Edits to a nanobody against a Cucumis melo retrotransposon protein

The target is a retrotransposon protein from Cucumis melo var. makuwa.

Target sequence: MKLKGKMDETEPMTETNGTVTDRSKYKKLEMPMFLGENPESWVYRAEHFFEINNLPESEKVKVAVVSFGQDEVDWYRWSHNRKKVESWEDLKSRMFEFFQTRDKRV

Starting nanobody, numbered sequentially along the chain: DVQLVESGGGVVQPGGSLRLSCVASGYISSFFVIGWYRQAPGKEREKVAHIFRNGGIIYADSAKGRFTISRDESKNTVYLQMNSLRPEDTAAYYCRAARFFSRDDYWGQGTLVTVSS

Here is the predicted structure of the unmutated complex.
Amino acid sequence: MKLKGKMDETEPMTETNGTVTDRSKYKKLEMPMFLGENPESWVYRAEHFFEINNLPESEKVKVAVVSFGQDEVDWYRWSHNRKKVESWEDLKSRMFEFFQTRDKRV
Amino acid sequence: DVQLVESGGGVVQPGGSLRLSCVASGYISSFFVIGWYRQAPGKEREKVAHIFRNGGIIYADSAKGRFTISRDESKNTVYLQMNSLRPEDTAAYYCRAARFFSRDDYWGQGTLVTVSS
């Protein structure tokens, strides 16, 4: 009698096809730390992270700031205190305005 | 190859004032942030005041209203004007500068401020 046990196993966990070891994919997609360099490149990676993790709009700024270096967090504090950051698009715009020109210093 | 040299520390009575200077060997406009930290004996080093390249300023809560950071790019100097000094302001004060695109932090040697009656 070999048959019935299989049906039990088809429930949730039997799909060891849970090669949905997609977890390993997610681990490979950690947010890079923002250290003030190449904000366009960093934003591209951050937005990719947001999409893969289905991050809601209300969490994007929080997650981004957690990934800032200490001086960049201080910049965020200063910027936010002058005018509240209302959205991810707002934060991106401020980041481009402040950090984009760093390569031109001499 | 950037050097930061602090000066202006000393001994003052409570309520007194001191002005610290930090002279940089390079152009201060090239730093993302420059400013002051302090460390009292037995305590962690803490931020006091920072000025960003765009002129934005942040003060620690303990410094707000009493300390003023400013810079003079023509002299490659950042100042910390300290008014209404208190005994708890006693510390070694360090100038720090940081650049983008590098993990290079530059620190001065420190200047001692002692506030005692």

All structures and binding effects described here are computed, and none is measured.

The first design makes the edit A98→R in the binder's CDR3, where alanine only grazes target D71. Predicted binding improves. The arginine forms salt bridges with target D71 and E72 and a hydrogen bond to the backbone of L35, so a long, positive side chain probably suits this acidic patch. This becomes the working design.

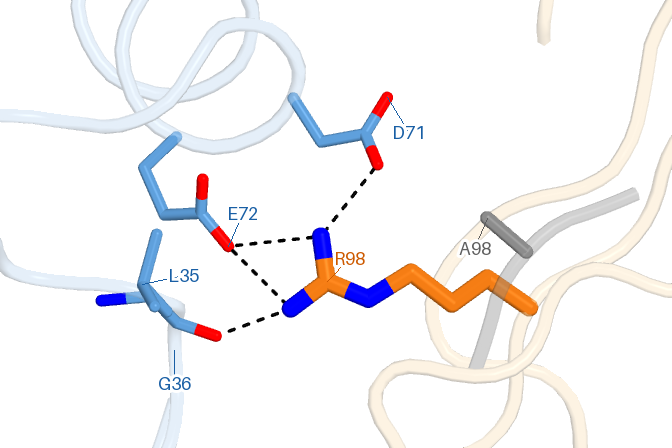
A98→R near target L35, D71 and E72, with the old side chain gray, the new one orange and target residues blue. In every panel, a dashed line is a polar contact in that particular model; a bond that most other predictions lack is treated as absent in the text.

The next design combines F32→G in CDR1 with F52→G in CDR2. Binder F32 rests on target D71, F98 and F99, and F52 on D74, W75 and F98. After these edits, the binder is predicted to bind far more loosely. No reliable pose emerges, plausibly because glycine leaves the target's aromatic surface uncovered. Both edits are dropped.

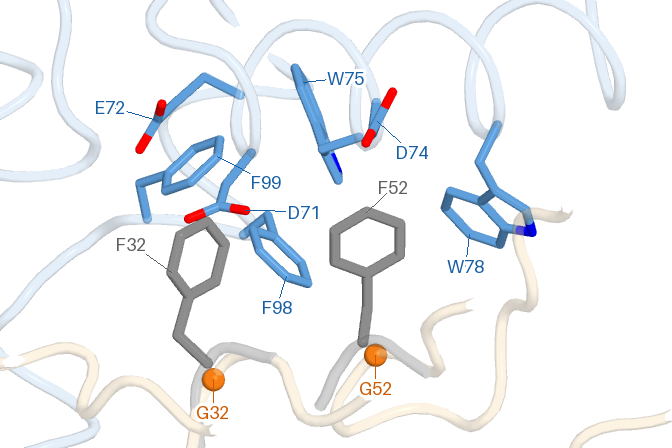
F32→G and F52→G on the earlier pose, near target W75, W78, F98 and F99.

S29→N and F32→W come together in CDR1. Binder S29 has no stable contact, while F32 lies against target D71, F98 and F99. The complex is predicted to form more readily. N29 makes no stable contact either, but W32 keeps the old contacts and adds target E72, and binder F52 now reaches W78. The broader ring is the likelier cause, though it is not tested alone. Both edits are kept.

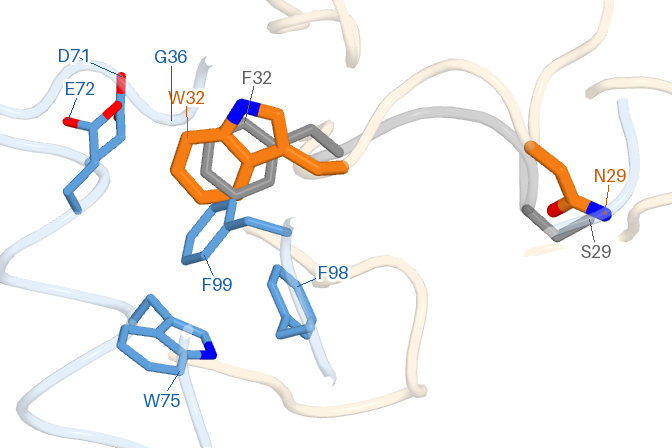
F32→W and S29→N, with target D71, E72, F98 and F99.

F52→K and I58→R alter CDR2, where F52 contacts target D74, W75, W78 and F98, and I58 contacts W78. The pair severely compromises predicted affinity and is discarded. The binder has no dependable placement, perhaps because flexible, charged chains fit poorly against aromatic rings.

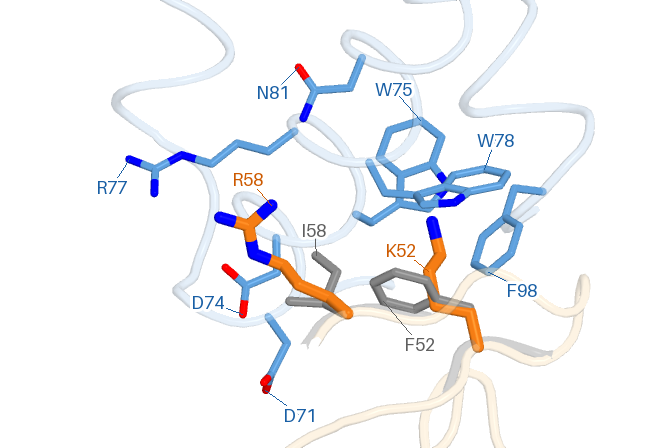
F52→K and I58→R on the earlier pose, near target D74, W75, W78 and F98.

Another design pairs R53→K in CDR2 with F101→E in CDR3. Binder R53 sits near the like charge of target R105, and F101 brushes E37. The modelled complex is about as stable as before. K53 skims target F98 and E101 skims E37, contacts probably too light to matter. The working design is unchanged.

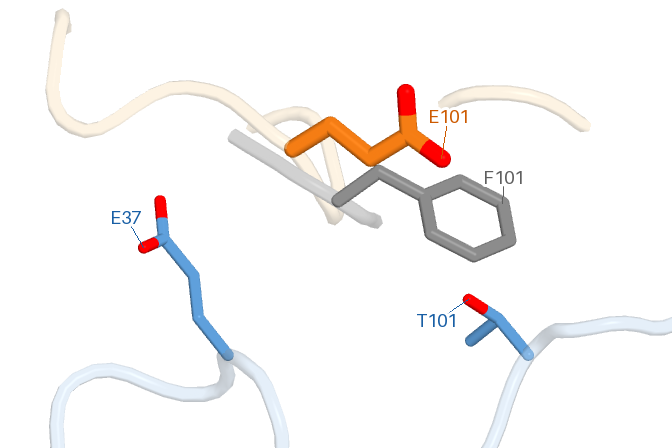
F101→E beside target E37 and T101.

Y27→D changes a CDR1 residue with no lasting contact, and H50→N changes a CDR2 residue lying against target D74. Predicted binding holds steady. D27 stays unengaged, while N50 hydrogen-bonds to D74, which suggests that one modest polar side chain can stand in for another here. Neither edit is kept.

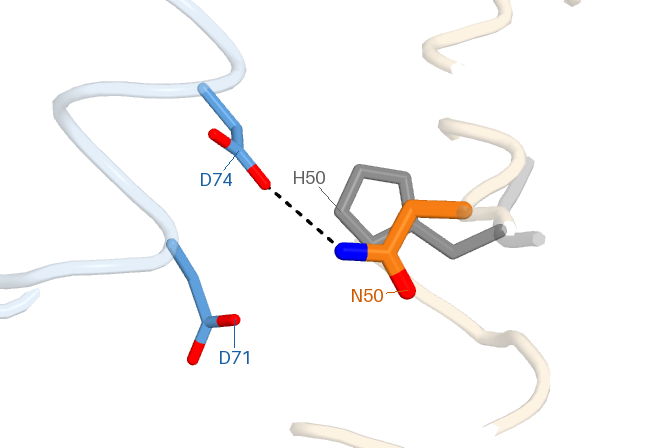
H50→N beside target D71 and D74.

W32→Q replaces the binder ring that covers target D71, E72, F98 and F99. After this edit, the binder is expected to bind more loosely. The pose shifts: Q32 lies against target G36 and E37 and hydrogen-bonds to the G36 backbone, while binder F52 leaves D74 and W75. The ring therefore seems to help hold the binder in place, and W32 stays.

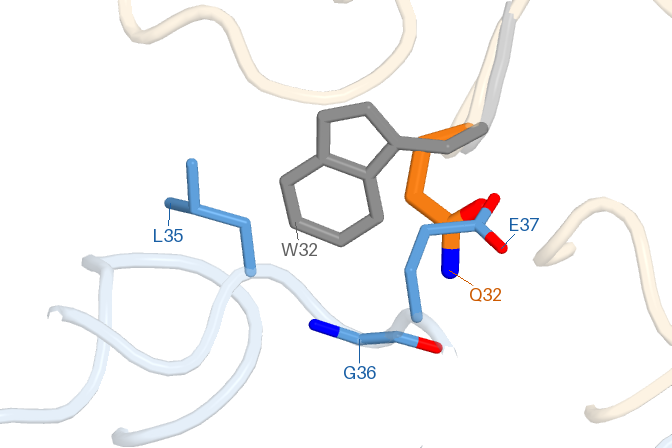
W32→Q near target L35, G36 and E37, with the old binder laid onto the new pose.

F52→W enlarges the binder side chain set among target D74, W75, W78 and F98. The complex is predicted to form much less readily. No convincing pose is found, possibly because the site has no room for a larger ring. The edit is rejected.

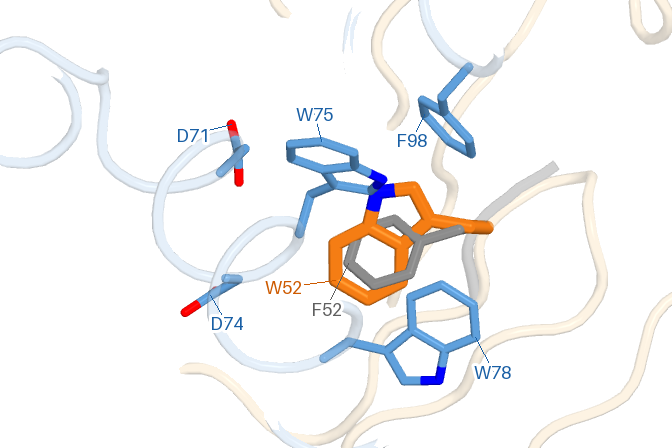
F52→W on the earlier pose, among target D74, W75, W78 and F98.

F52→L puts a smaller, nonaromatic side chain among the same target residues. This edit sharply reduces predicted affinity. Leucine still touches W75 and W78 but loses D74 and F98. Hydrophobicity alone appears insufficient, and the site seems to need the size and flat shape of phenylalanine, which is retained.

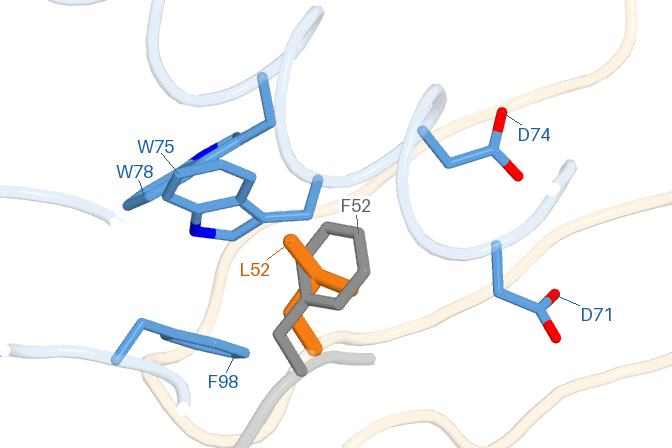
F52→L among target D74, W75, W78 and F98.

I58→Y is combined with R103→N in CDR3. Binder I58 leans on target W78, and R103 forms a salt bridge with E37. The edits destabilize the modelled complex. Y58 finds no stable contact, and N103 rests on target L35 without the salt bridge. Either loss could be responsible, and both edits are dropped.

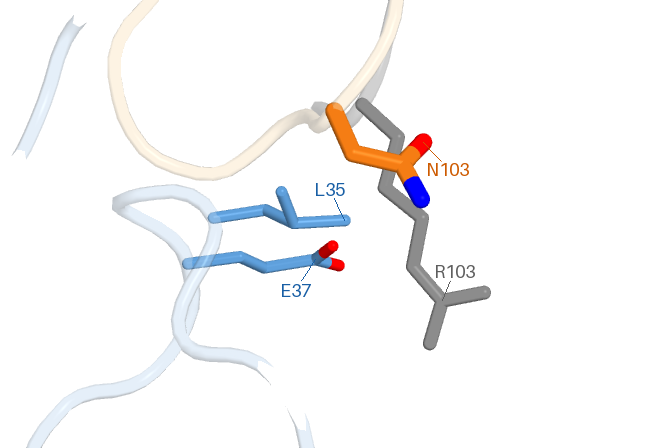
R103→N near target L35 and E37.

I57→V trims a CDR2 residue that only grazes target W78. Predicted binding is about the same. Valine touches W78 just as lightly, so the missing methyl group probably contributes little. The working design keeps I57.

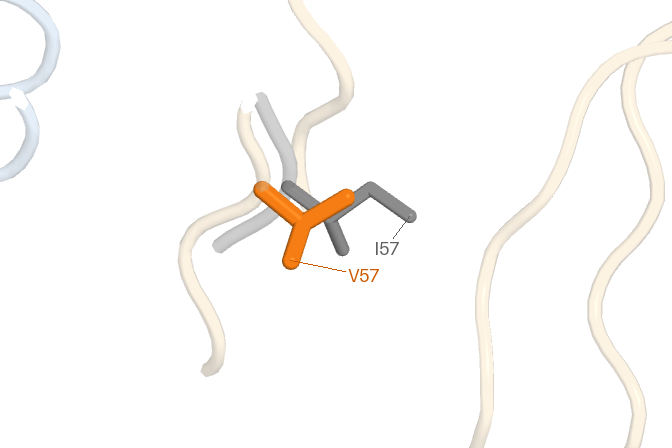
I57→V, with no target residue close enough to be drawn.

F52→K returns, now with F101→Y. Binder F52 contacts target D74, W75, W78 and F98, while F101 brushes E37. After these edits, the binder is predicted to bind far more loosely, and its position is unresolved. Lysine is the main suspect, since every variant lacking F52 fares badly. Neither edit is adopted.

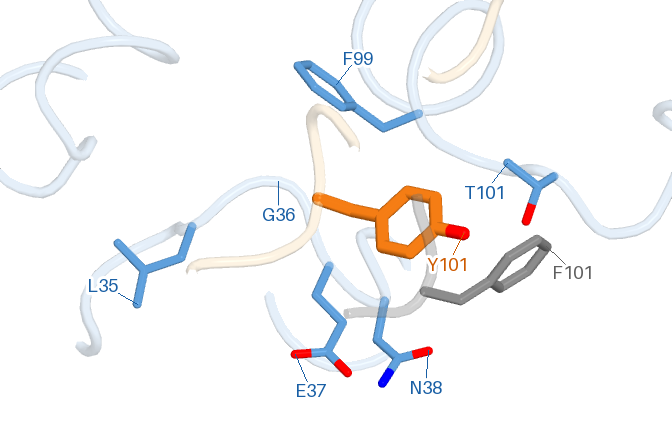
F101→Y on the earlier pose, near target E37, F99 and T101.

F100→D removes a CDR3 ring that lies on target F99 and T101. The complex is expected to form about as readily. The aspartate only skims target R102 and D103, and binder R103 loses its salt bridge to E37, so neither the ring nor that bridge appears essential. The edit is not carried forward.

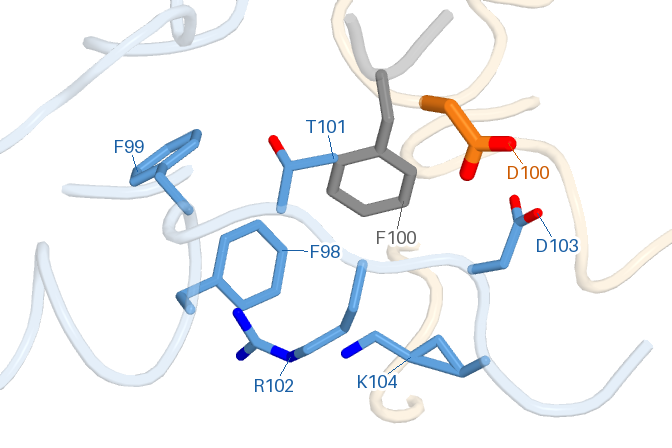
F100→D near target F99, T101, R102 and D103.

R98→W and F100→T both alter CDR3. Binder R98 bonds to target D71, E72 and the L35 backbone, and F100 contacts F99 and T101. The pair greatly weakens predicted affinity and is discarded. No credible pose remains. Because position 100 tolerates aspartate, the likelier cause is a bulky, uncharged ring replacing arginine at the acidic patch.

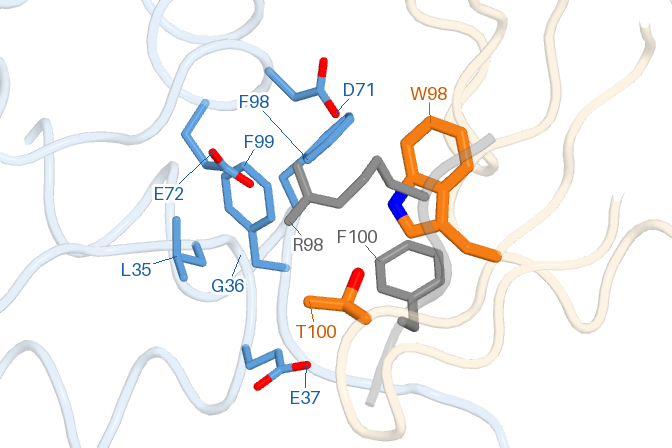
R98→W and F100→T near target L35, D71, E72 and F99.

R53→A shortens the binder side chain that sits near target R105. The edit stabilizes the modelled complex. Alanine lightly touches target F98, and binder F101 gains contact with F99. Relief of charge repulsion is a plausible reason, consistent with the lack of gain from the design carrying a still positive K53. A53 joins the working design.

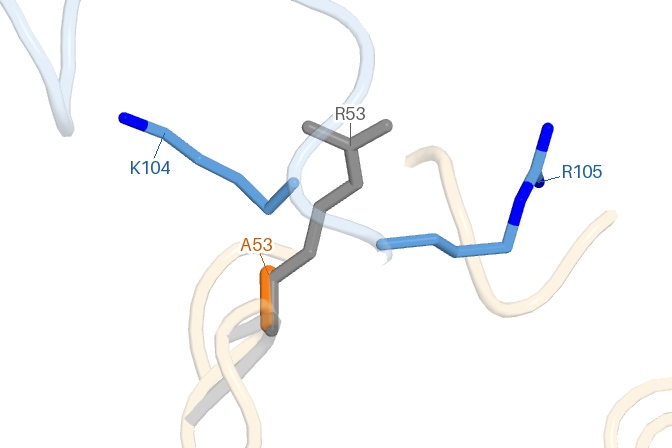
R53→A near target K104 and R105.

H50→R is paired with F100→S. Binder H50 now only brushes target D71 and D74, and F100 rests on F99. Predicted binding worsens. R50 forms a salt bridge with D74 and S100 grazes E37, but the pose shifts, moving binder W32 off target D71, E72 and F98 toward G36 and E37. The new bridge apparently does not make up for that displacement, and both edits are dropped.

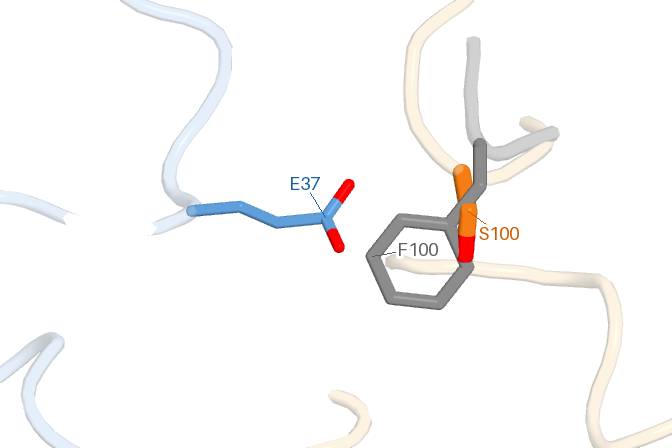
F100→S near target E37, with the old binder laid onto the new pose.

I58→T comes with F101→G. Binder I58 lies against target W78, and F101 by now contacts F99, Q100 and R102. After these edits, the binder is expected to bind more tightly. T58 keeps W78 and adds a hydrogen bond to D74, while G101 merely skims G36 and E37. Binder Y37 and H50 also gain hydrogen bonds, to target D71 and D74 respectively. These polar contacts may explain the gain, though neither edit is isolated. Both are kept.

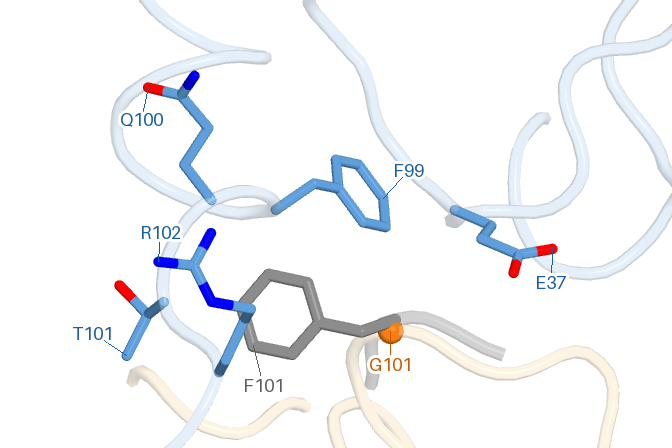
F101→G near target E37, F99, Q100 and R102.

A53→E and G101→D add negative charges to the binder where A53 contacts target F98 and G101 grazes G36 and E37. The complex is predicted to form about as readily. E53 still lies on F98 and D101 brushes E37. Neither forms a salt bridge, which may be why nothing is gained, and neither is kept.

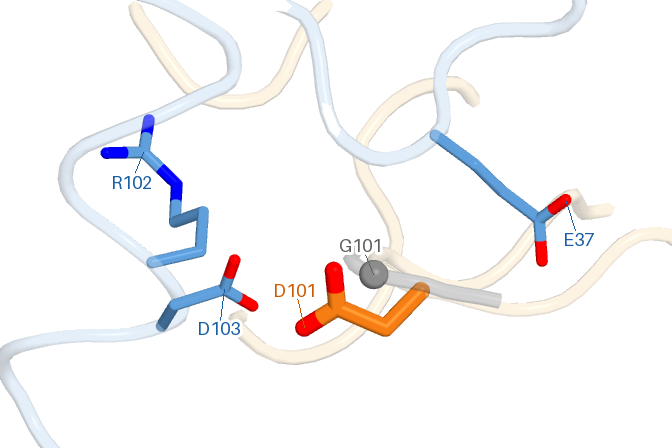
G101→D near target E37, R102 and D103.

The best design overall carries S29→N, F32→W, R53→A, I58→T, A98→R and F101→G. It has a confidently modelled interface and is predicted to bind far better than the starting nanobody.

Final sequence: DVQLVESGGGVVQPGGSLRLSCVASGYINSFWVIGWYRQAPGKEREKVAHIFANGGITYADSAKGRFTISRDESKNTVYLQMNSLRPEDTAAYYCRARRFGSRDDYWGQGTLVTVSS

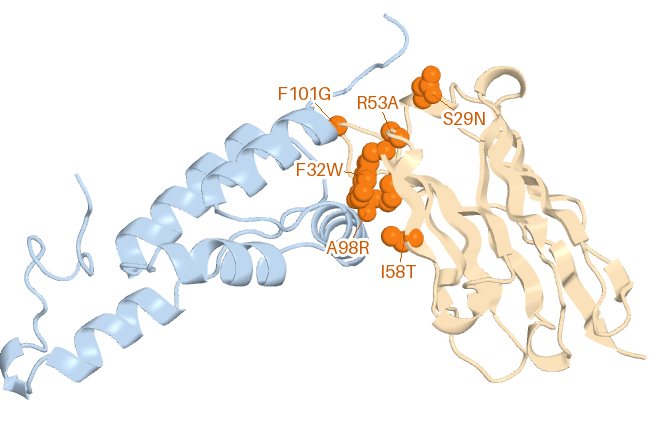
The final complex, with the target pale blue, the binder pale orange and side chains that differ from the start as orange spheres.

The predictions favor a binder that covers the target's aromatic helical surface with rings and meets the neighboring acids with positive or hydrogen-bonding groups. Binder position 52 is the strictest, calling for phenylalanine against target W75, W78 and F98. Position 32 favors a large ring, with tryptophan spanning D71, E72, F98 and F99. Position 98 favors arginine, which bridges D71 and E72 and bonds to the L35 backbone. Around this core, binder R96 and Y37 engage target D71, while K47, H50 and T58 engage D74, with modest polar side chains suiting positions 50 and 58. Binder positions 57, 100 and 101 appear more permissive.

The predictions argue against a positive charge at binder position 53, near target R105, and against any of the tested replacements for F52. They also disfavor giving up the ring at 32 or the arginine at 98, and accepting a new polar contact that pulls W32 off its patch.